# Shaping a minibinder against a Bacillus cytoskeletal protein

Our target was a polymer-forming cytoskeletal protein from Bacillus, or possibly one domain of it. The site lay across a series of its strands and adjoining loops, and took in the beginning of the chain.

Here is the target sequence: MRFLNLFSRGKTSTFVSGNGKVNINGVTYEGNSITITNNEVLIDGKAVESSVSGVVKVKIEGSPVKVYSDASVEVRGDVLGDVDSGGSVNCGNVKGNVDAGGSVRCGTVGGSVDAGGSVSMRR

We began with this 70-residue minibinder: SLEPEAEFLARHLVRRLKRKGASVTEAERERLVERYRRRVRELGYDFDFRAVPRPDRPGYHDYGYKLHRA

Predicted starting complex, target first:
């Protein structure tokens, strides 16, 4: 039985739902569900022409339900579910959990916070 | 397809456990695995998980997962 190792070199996975606009490495995508895998971008389940490698940072306008990314994540609004990031997280209030590889700066968290760096929570 | 998202969650679990290194207890590991398994199951998947102690690094483990449909 082969256990999968983390991910391919130079590739980053990102999954955002419940949001209209997501900026990934300076490129803005619109939709209710935005997925990046294997250098392919899917908007609401449909592949788009652009190819993305080495996602470094994800910026989200609005209040997404779900934000999963290997990259650092910035959300202007609240997260109505969970945040899982391979890097740092900066966001508003989070109803679910926050898991980050780096530091976390956020509002209140309804679930757990697990960070590789410092945690700063605003009231 | 929900499989790539489920694989992300299983992979992220392993990354978080590796980052914690020797500081993660068996109880904490079991709780994290269960939490991620619940989220993966909501997507229609499950995973086998393995933590194998490293003989050369006390407190450290080699981790792996295998994703499959629930």
């Amino acid at each position: 039985m082969r256990f999968l190792n983390l991910f391919s070199r130079g590739k980053t996975s990102t999954f955002v739902s419940g949001n209209g606009k997501v900026n990934i490495n300076g490129v803005t995508y619109e939709g209710n569900s935005i997925t990046i895998t294997n250098n392919e971008v899917l908007i609401d389940g449909k592949a788009v022409e652009s190819s993305v490698s080495g996602v470094v940072k994800v910026k989200i306008e609005g209040s997404p339900v779900k934000v999963y990314s290997d990259a650092s994540v910035e959300v202007r609004g609240d997260v109505l579910g969970d945040v899982d990031s391979g890097g740092s997280v900066n966001c508003g209030n989070v109803k679910g959990n926050v898991d980050a590889g780096g530091s976390v700066r956020c509002g209140t968290v309804g679930g757990s916070v697990d960070a590789g760096g410092s945690v700063s929570m605003r009231r | 397809s929900l499989e790539p998202e489920a694989e992300f969650l299983a992979r992220h679990l392993v990354r978080r456990l590796k980052r914690k290194g020797a500081s993660v207890t068996e109880a904490e590991r079991e709780r994290l695995v269960e939490r991620y398994r619940r989220r993966v199951r909501e997507l229609g998947y499950d995973f086998d998980f393995r933590a194998v102690p490293r003989p050369d690094r006390p407190g450290y483990h080699d981790y792996g997962y295998k994703l499959h449909r629930a």

A script chose the edits, and each round was compared with the working design, meaning the best one so far. Every structure and every verdict on binding came from prediction, and none was measured.

## The two helices and the target's strands

Round 1 combined P4A with Y36K, and the result was a large predicted gain in binding. On the binder's second helix, Tyr36 had hydrogen-bonded to the target's Asp84 and Asp99. Lysine made salt bridges with the same partners, and a positive charge plausibly suited those carboxylates better than a neutral hydroxyl. On the first helix, Pro4 had rested against the target's Phe15, whereas alanine only grazed target Thr12. The binder also shifted, bringing its His12 against target Asp99. We could not divide the credit between the edits, and both entered the working design.

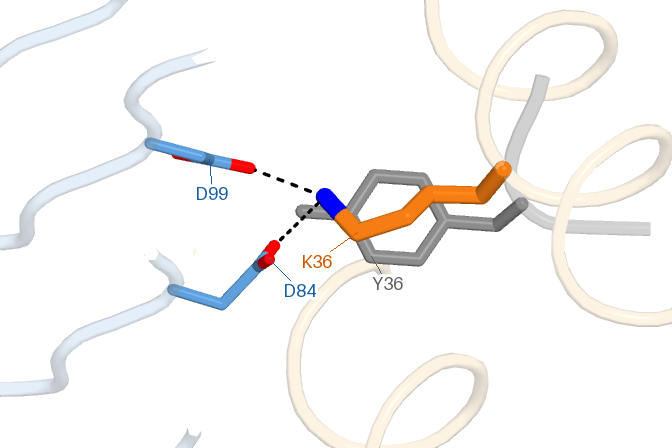
Y36K is shown beside target Asp84 and Asp99, with the old side chain gray, the new one orange and the target's residues blue. Throughout, dashed lines are the polar contacts of just the one model drawn; the description keeps to bonds found in a majority of the models.

Round 2 tried E5D and R16Q, both on the first helix, and was predicted to diminish binding sharply. The binder's Glu5 had formed a salt bridge with target Lys66, and its Arg16 had done so with target Asp99 and Asp114. The variant could not be placed reliably, leaving no new contacts to inspect. Shortening the acid, removing the positive charge, or both could have been responsible.

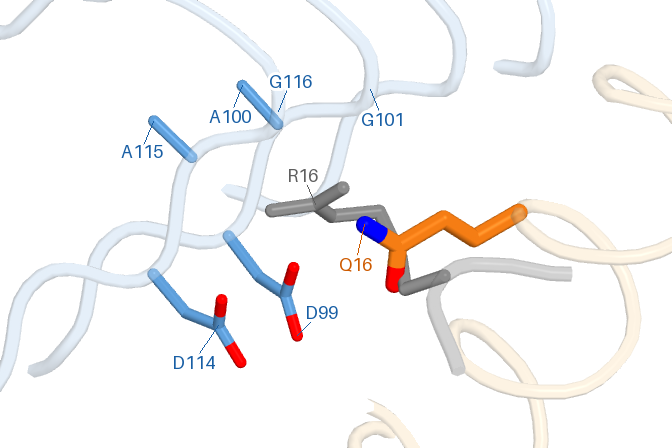
R16Q is shown with target residues including Asp99, Ala100 and Asp114.

In round 3, A4F left predicted binding about the same. Where alanine had hardly reached the target, the phenylalanine ring lay against target Phe15 and Thr35. Extra contact at this end of the first helix apparently bought little, and the working design kept Ala4.

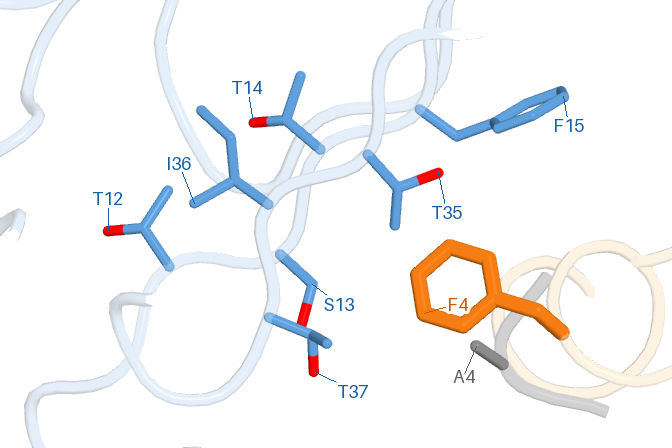
A4F is shown with target residues including Thr12, Phe15 and Thr35.

Round 4 paired H12R with H68R and was strongly disfavored by the calculation. The binder's His12, on the first helix, had nestled against target Asp84, Ser85 and Asp99, hydrogen-bonding to the backbone of Asp99. Arginine instead made a salt bridge with Asp84 and bonded to the backbone of Ser85, and the binder moved. Position 68, on the binder's second strand, had no lasting contact either way. That made H12R the likelier culprit, and suggested that a new salt bridge need not repay a disturbed fit.

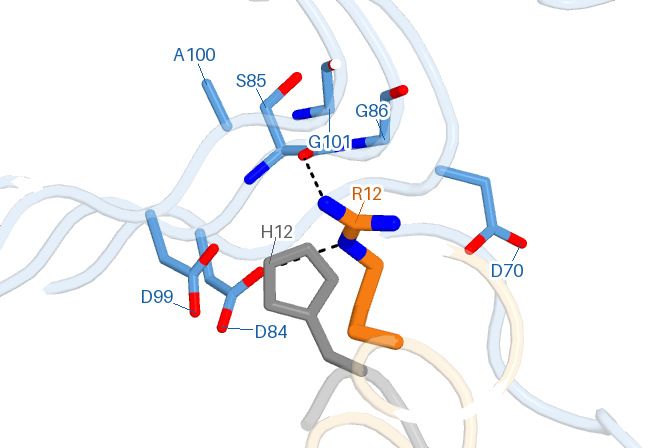
H12R is shown with target residues including Asp84, Ser85, Gly86 and Asp99.

With E5A and K36L, the design in round 5 was predicted to bind far more weakly. These edits took away the first helix's charged partner for target Lys66 and the second helix's lysine beside target Asp84 and Asp99. Neither nonpolar replacement could form a salt bridge, which was a reasonable explanation, although no trustworthy model of the complex emerged.

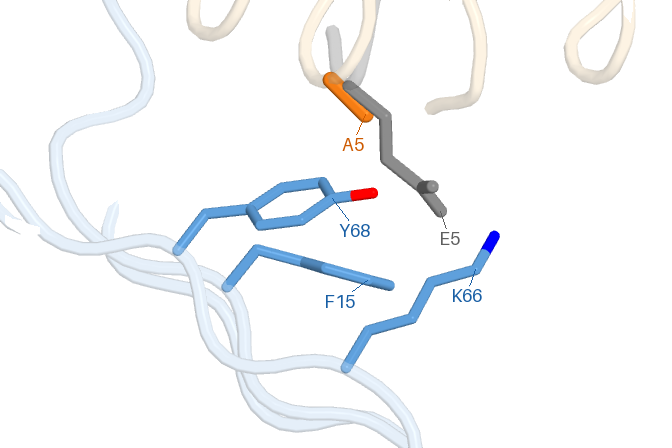
E5A is shown with target Phe15, Lys66 and Tyr68, with the variant laid onto the earlier design's pose.

Round 6 introduced L9R and L32Y, for a large predicted loss. On the first helix, Leu9 had leaned on the target's Tyr68; on the second, Leu32 had merely brushed target Asp114. Again the binder's placement was uncertain. Arginine may have spoiled a hydrophobic contact, or tyrosine may have been too bulky for its surroundings.

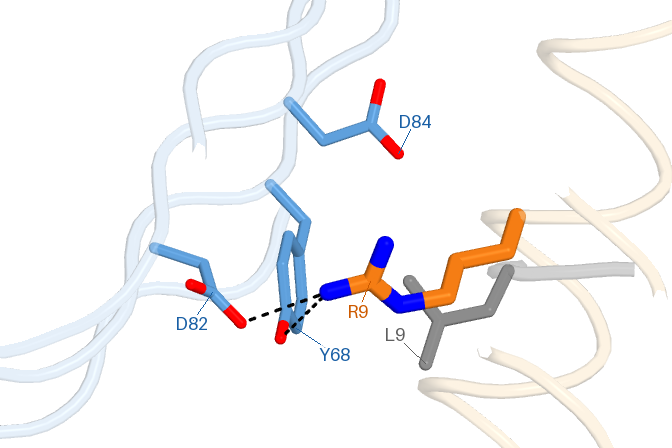
L9R is shown with target Tyr68, Asp82 and Asp84.

## A binder loop, the aromatic patch and the rim

Round 7 made a single edit, P58S, which was predicted to diminish binding. Neither proline nor serine kept in touch with the target from this binder loop, though elsewhere the binder's Arg16 lost its packing against target Asp99. Proline restricts a backbone, so the loop may have loosened, but local contacts did not explain the result.

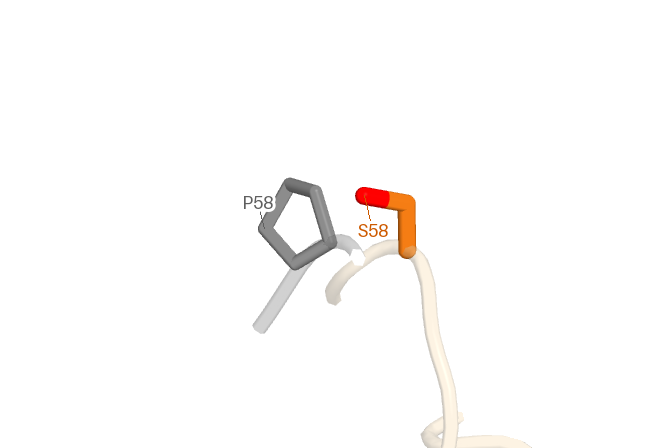
P58S is shown with the old binder laid onto the new pose and no target residue near enough to draw.

In round 8, F8Y with K36A was heavily disfavored by the calculation. The binder's Phe8, on the first helix, had lain against target Tyr68 and Ser69. Tyrosine added a hydroxyl that would need room and a partner, while alanine removed the charge facing target Asp84 and Asp99. With no dependable pose for the variant, either explanation remained open.

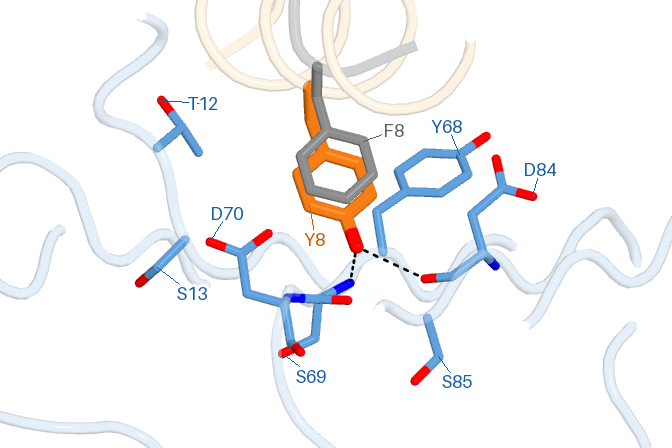
F8Y is shown with target residues including Tyr68, Ser69 and Asp70.

Round 9 tested L43A, and it was predicted to boost binding. Leu43, on the binder's second helix, had only skimmed target Lys66, and alanine made no persistent contact at all. Yet the binder resettled: its Ala4 and Phe8 now met target Phe15, and its Arg39 hydrogen-bonded to target Tyr68, while its Arg11 let go of the backbone of target Thr12. Trimming the rim may have let the helices seat better. L43A joined the working design.

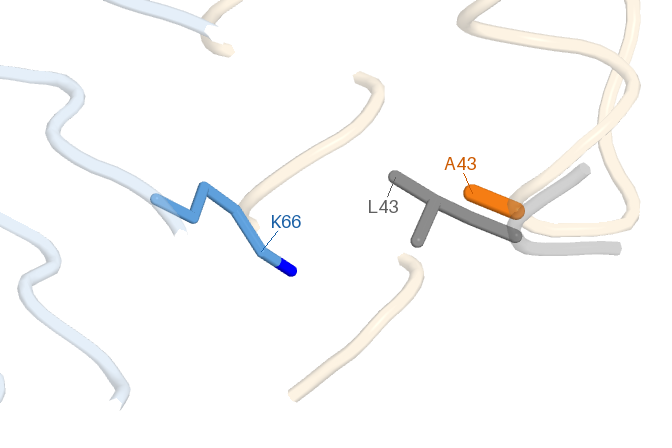
L43A is shown with target Lys66.

## The first helix and the target's aspartates

Round 10 brought R15Y and R16F together and gave a predicted loss. The binder's Arg15 had paired with target Asp70, while its Arg16 had bridged target Asp99 and Asp114 and bonded to the backbone of Ala100. The new tyrosine lay against target Leu4 and Phe7, and the phenylalanine against target Asp114 and Ala115. Ring packing seemed a poor exchange for charge pairing over this acidic surface.

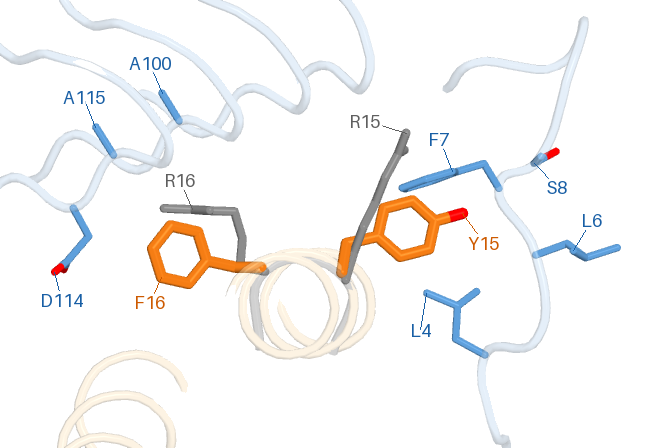
R16F and R15Y are shown with target residues including Leu4, Phe7, Asp114 and Ala115.

In round 11, the H12Q variant was predicted to bind much more weakly. Glutamine still touched target Asp84 and found a hydrogen bond to Asp70, but gave up histidine's contacts with Ser85 and Asp99. The pose changed, and the binder's Phe8 came away from target Phe15. Taken with round 4, this suggested that the compact histidine ring offered a fit that flexible polar side chains did not reproduce.

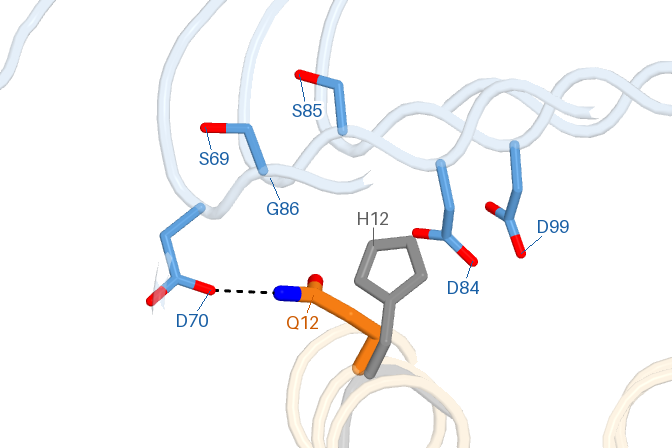
H12Q is shown with target residues including Asp70, Asp84, Ser85 and Asp99.

Round 12 combined F8L and K36L, and the predicted loss was large. The binder's Leu8 kept contact with target Tyr68 but traded Phe15, Ser69 and Asp70 for the stretch from Thr12 to Thr14. Its Leu36 offered nothing in place of the lysine's salt bridges. As the binder shifted, its His12 and Arg16 also lost their hydrogen bonds to the target backbone. Every removal of the binder's Lys36 had fared badly, although always alongside another edit.

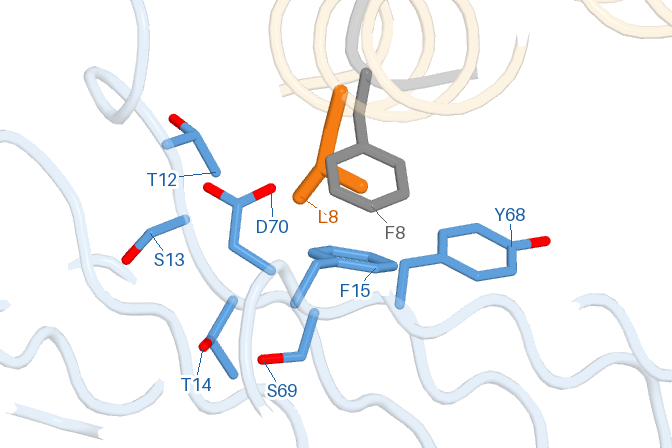
F8L is shown with target residues including Thr12, Ser13, Thr14, Phe15 and Tyr68.

R16V, alone in round 13, was predicted to diminish binding greatly. Valine scarcely reached target Asp99, and arginine's salt bridges and backbone hydrogen bond were gone. The binder's Arg35 picked up target Asp114, but its Glu28 also ended up near that same negative charge. Position 16 appeared to need length and a positive tip.

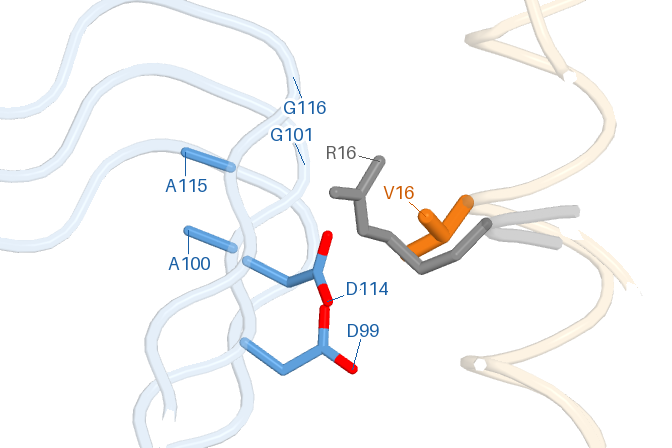
R16V is shown with target residues including Asp99, Ala100 and Asp114.

## The binder's second strand, the acidic patch and the periphery

Round 14 tried Y65W on the binder's second strand, and the calculation strongly disfavored it. Tyrosine had rested against the target's Arg2. Tryptophan kept that contact and added a hydrogen bond between the backbones, so the contacts did not account for the predicted loss.

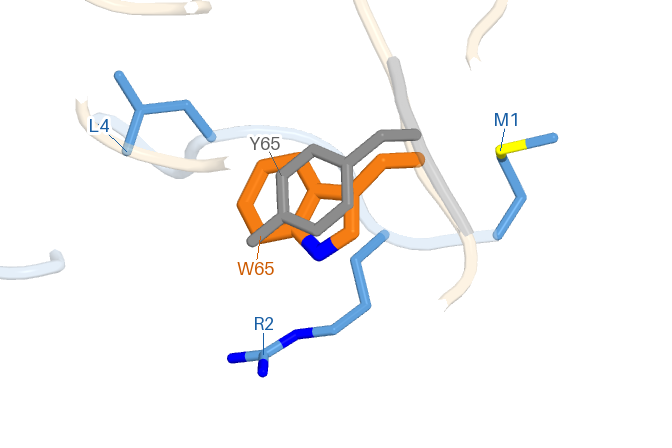
Y65W is shown with target Met1, Arg2 and Leu4.

Round 15 took R16F by itself and produced a large predicted loss. The ring again lay on target Asp114 and Ala115 in place of arginine's salt bridges. The binder's His12 lost its bond to the backbone of target Asp99, and its Lys20 parted from target Asp114. Bulk evidently could not stand in for arginine. Since round 10 had suffered less, R15Y may have cushioned the damage there, though it was never tested alone.

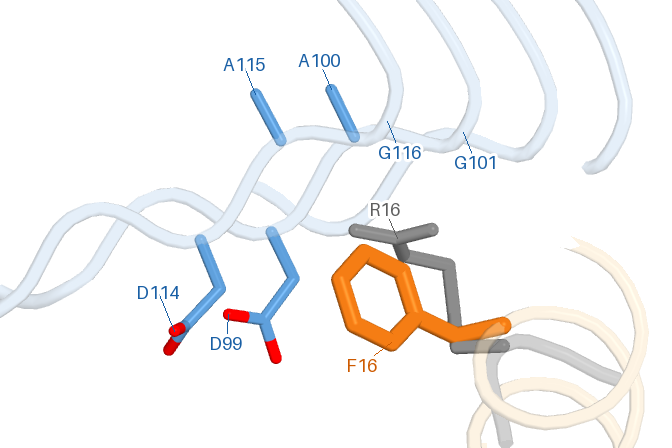
R16F is shown with target residues including Asp99, Asp114 and Ala115.

In round 16, the design carrying E42A and P55R was predicted to bind more tightly. Neither binder position, 42 on the second helix or 55 in a loop, held a stable contact with the target before or after. Both edits made the binder more positive, which might have suited an acidic site, but the contacts offered no explanation. The pair was carried forward.

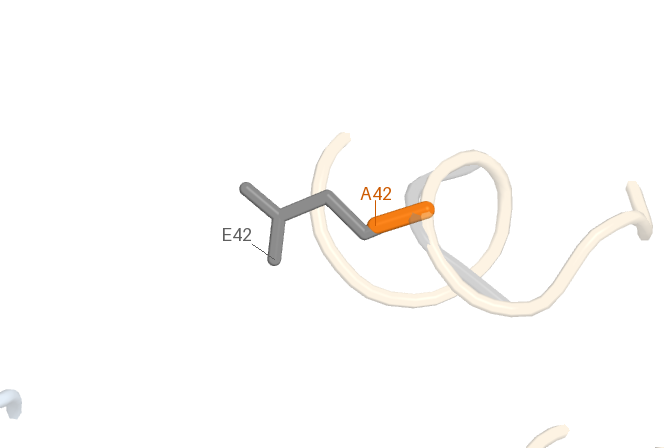
E42A is shown with no target residue near enough to draw.

## The interface as a whole

That design was the best overall. It carried P4A, Y36K, E42A, L43A and P55R, had a confidently modelled interface, and was predicted to bind far more tightly than the start.

Here is its sequence: SLEAEAEFLARHLVRRLKRKGASVTEAERERLVERKRRRVRAAGYDFDFRAVPRRDRPGYHDYGYKLHRA

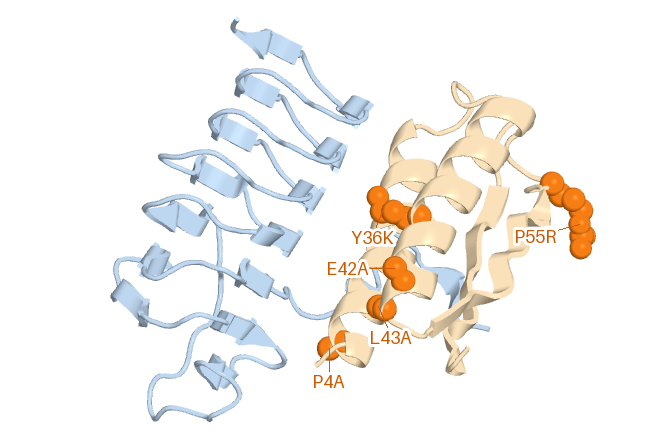
The whole final complex is shown with the target pale blue, the binder pale orange and the side chains that differ from the start as orange spheres.

So what did this target want? The predictions favored long, positive side chains facing its aspartates. The clearest case was the binder's Arg16, against target Asp99 and Asp114. The binder's Lys36, against target Asp84 and Asp99, had support only from paired edits. Around these, the binder's Arg11, Arg15, Lys20 and Arg39 supplied further salt bridges, while position 12 favored histidine, bonded to the target backbone.

Beside that acidic surface, the favored designs kept the binder's aromatic Phe8 and hydrophobic Leu9 on the patch formed by target Phe15 and Tyr68, with the binder's acidic Glu5 meeting target Lys66. These positions, too, were only ever edited alongside others. At the binder's margins, the predictions favored a small residue at 43, proline at 58 and tyrosine over tryptophan at 65. They argued against putting nonpolar side chains in place of the binder's Arg16 or Lys36, swapping its His12 for a flexible side chain, or assuming that an added contact meant a better design.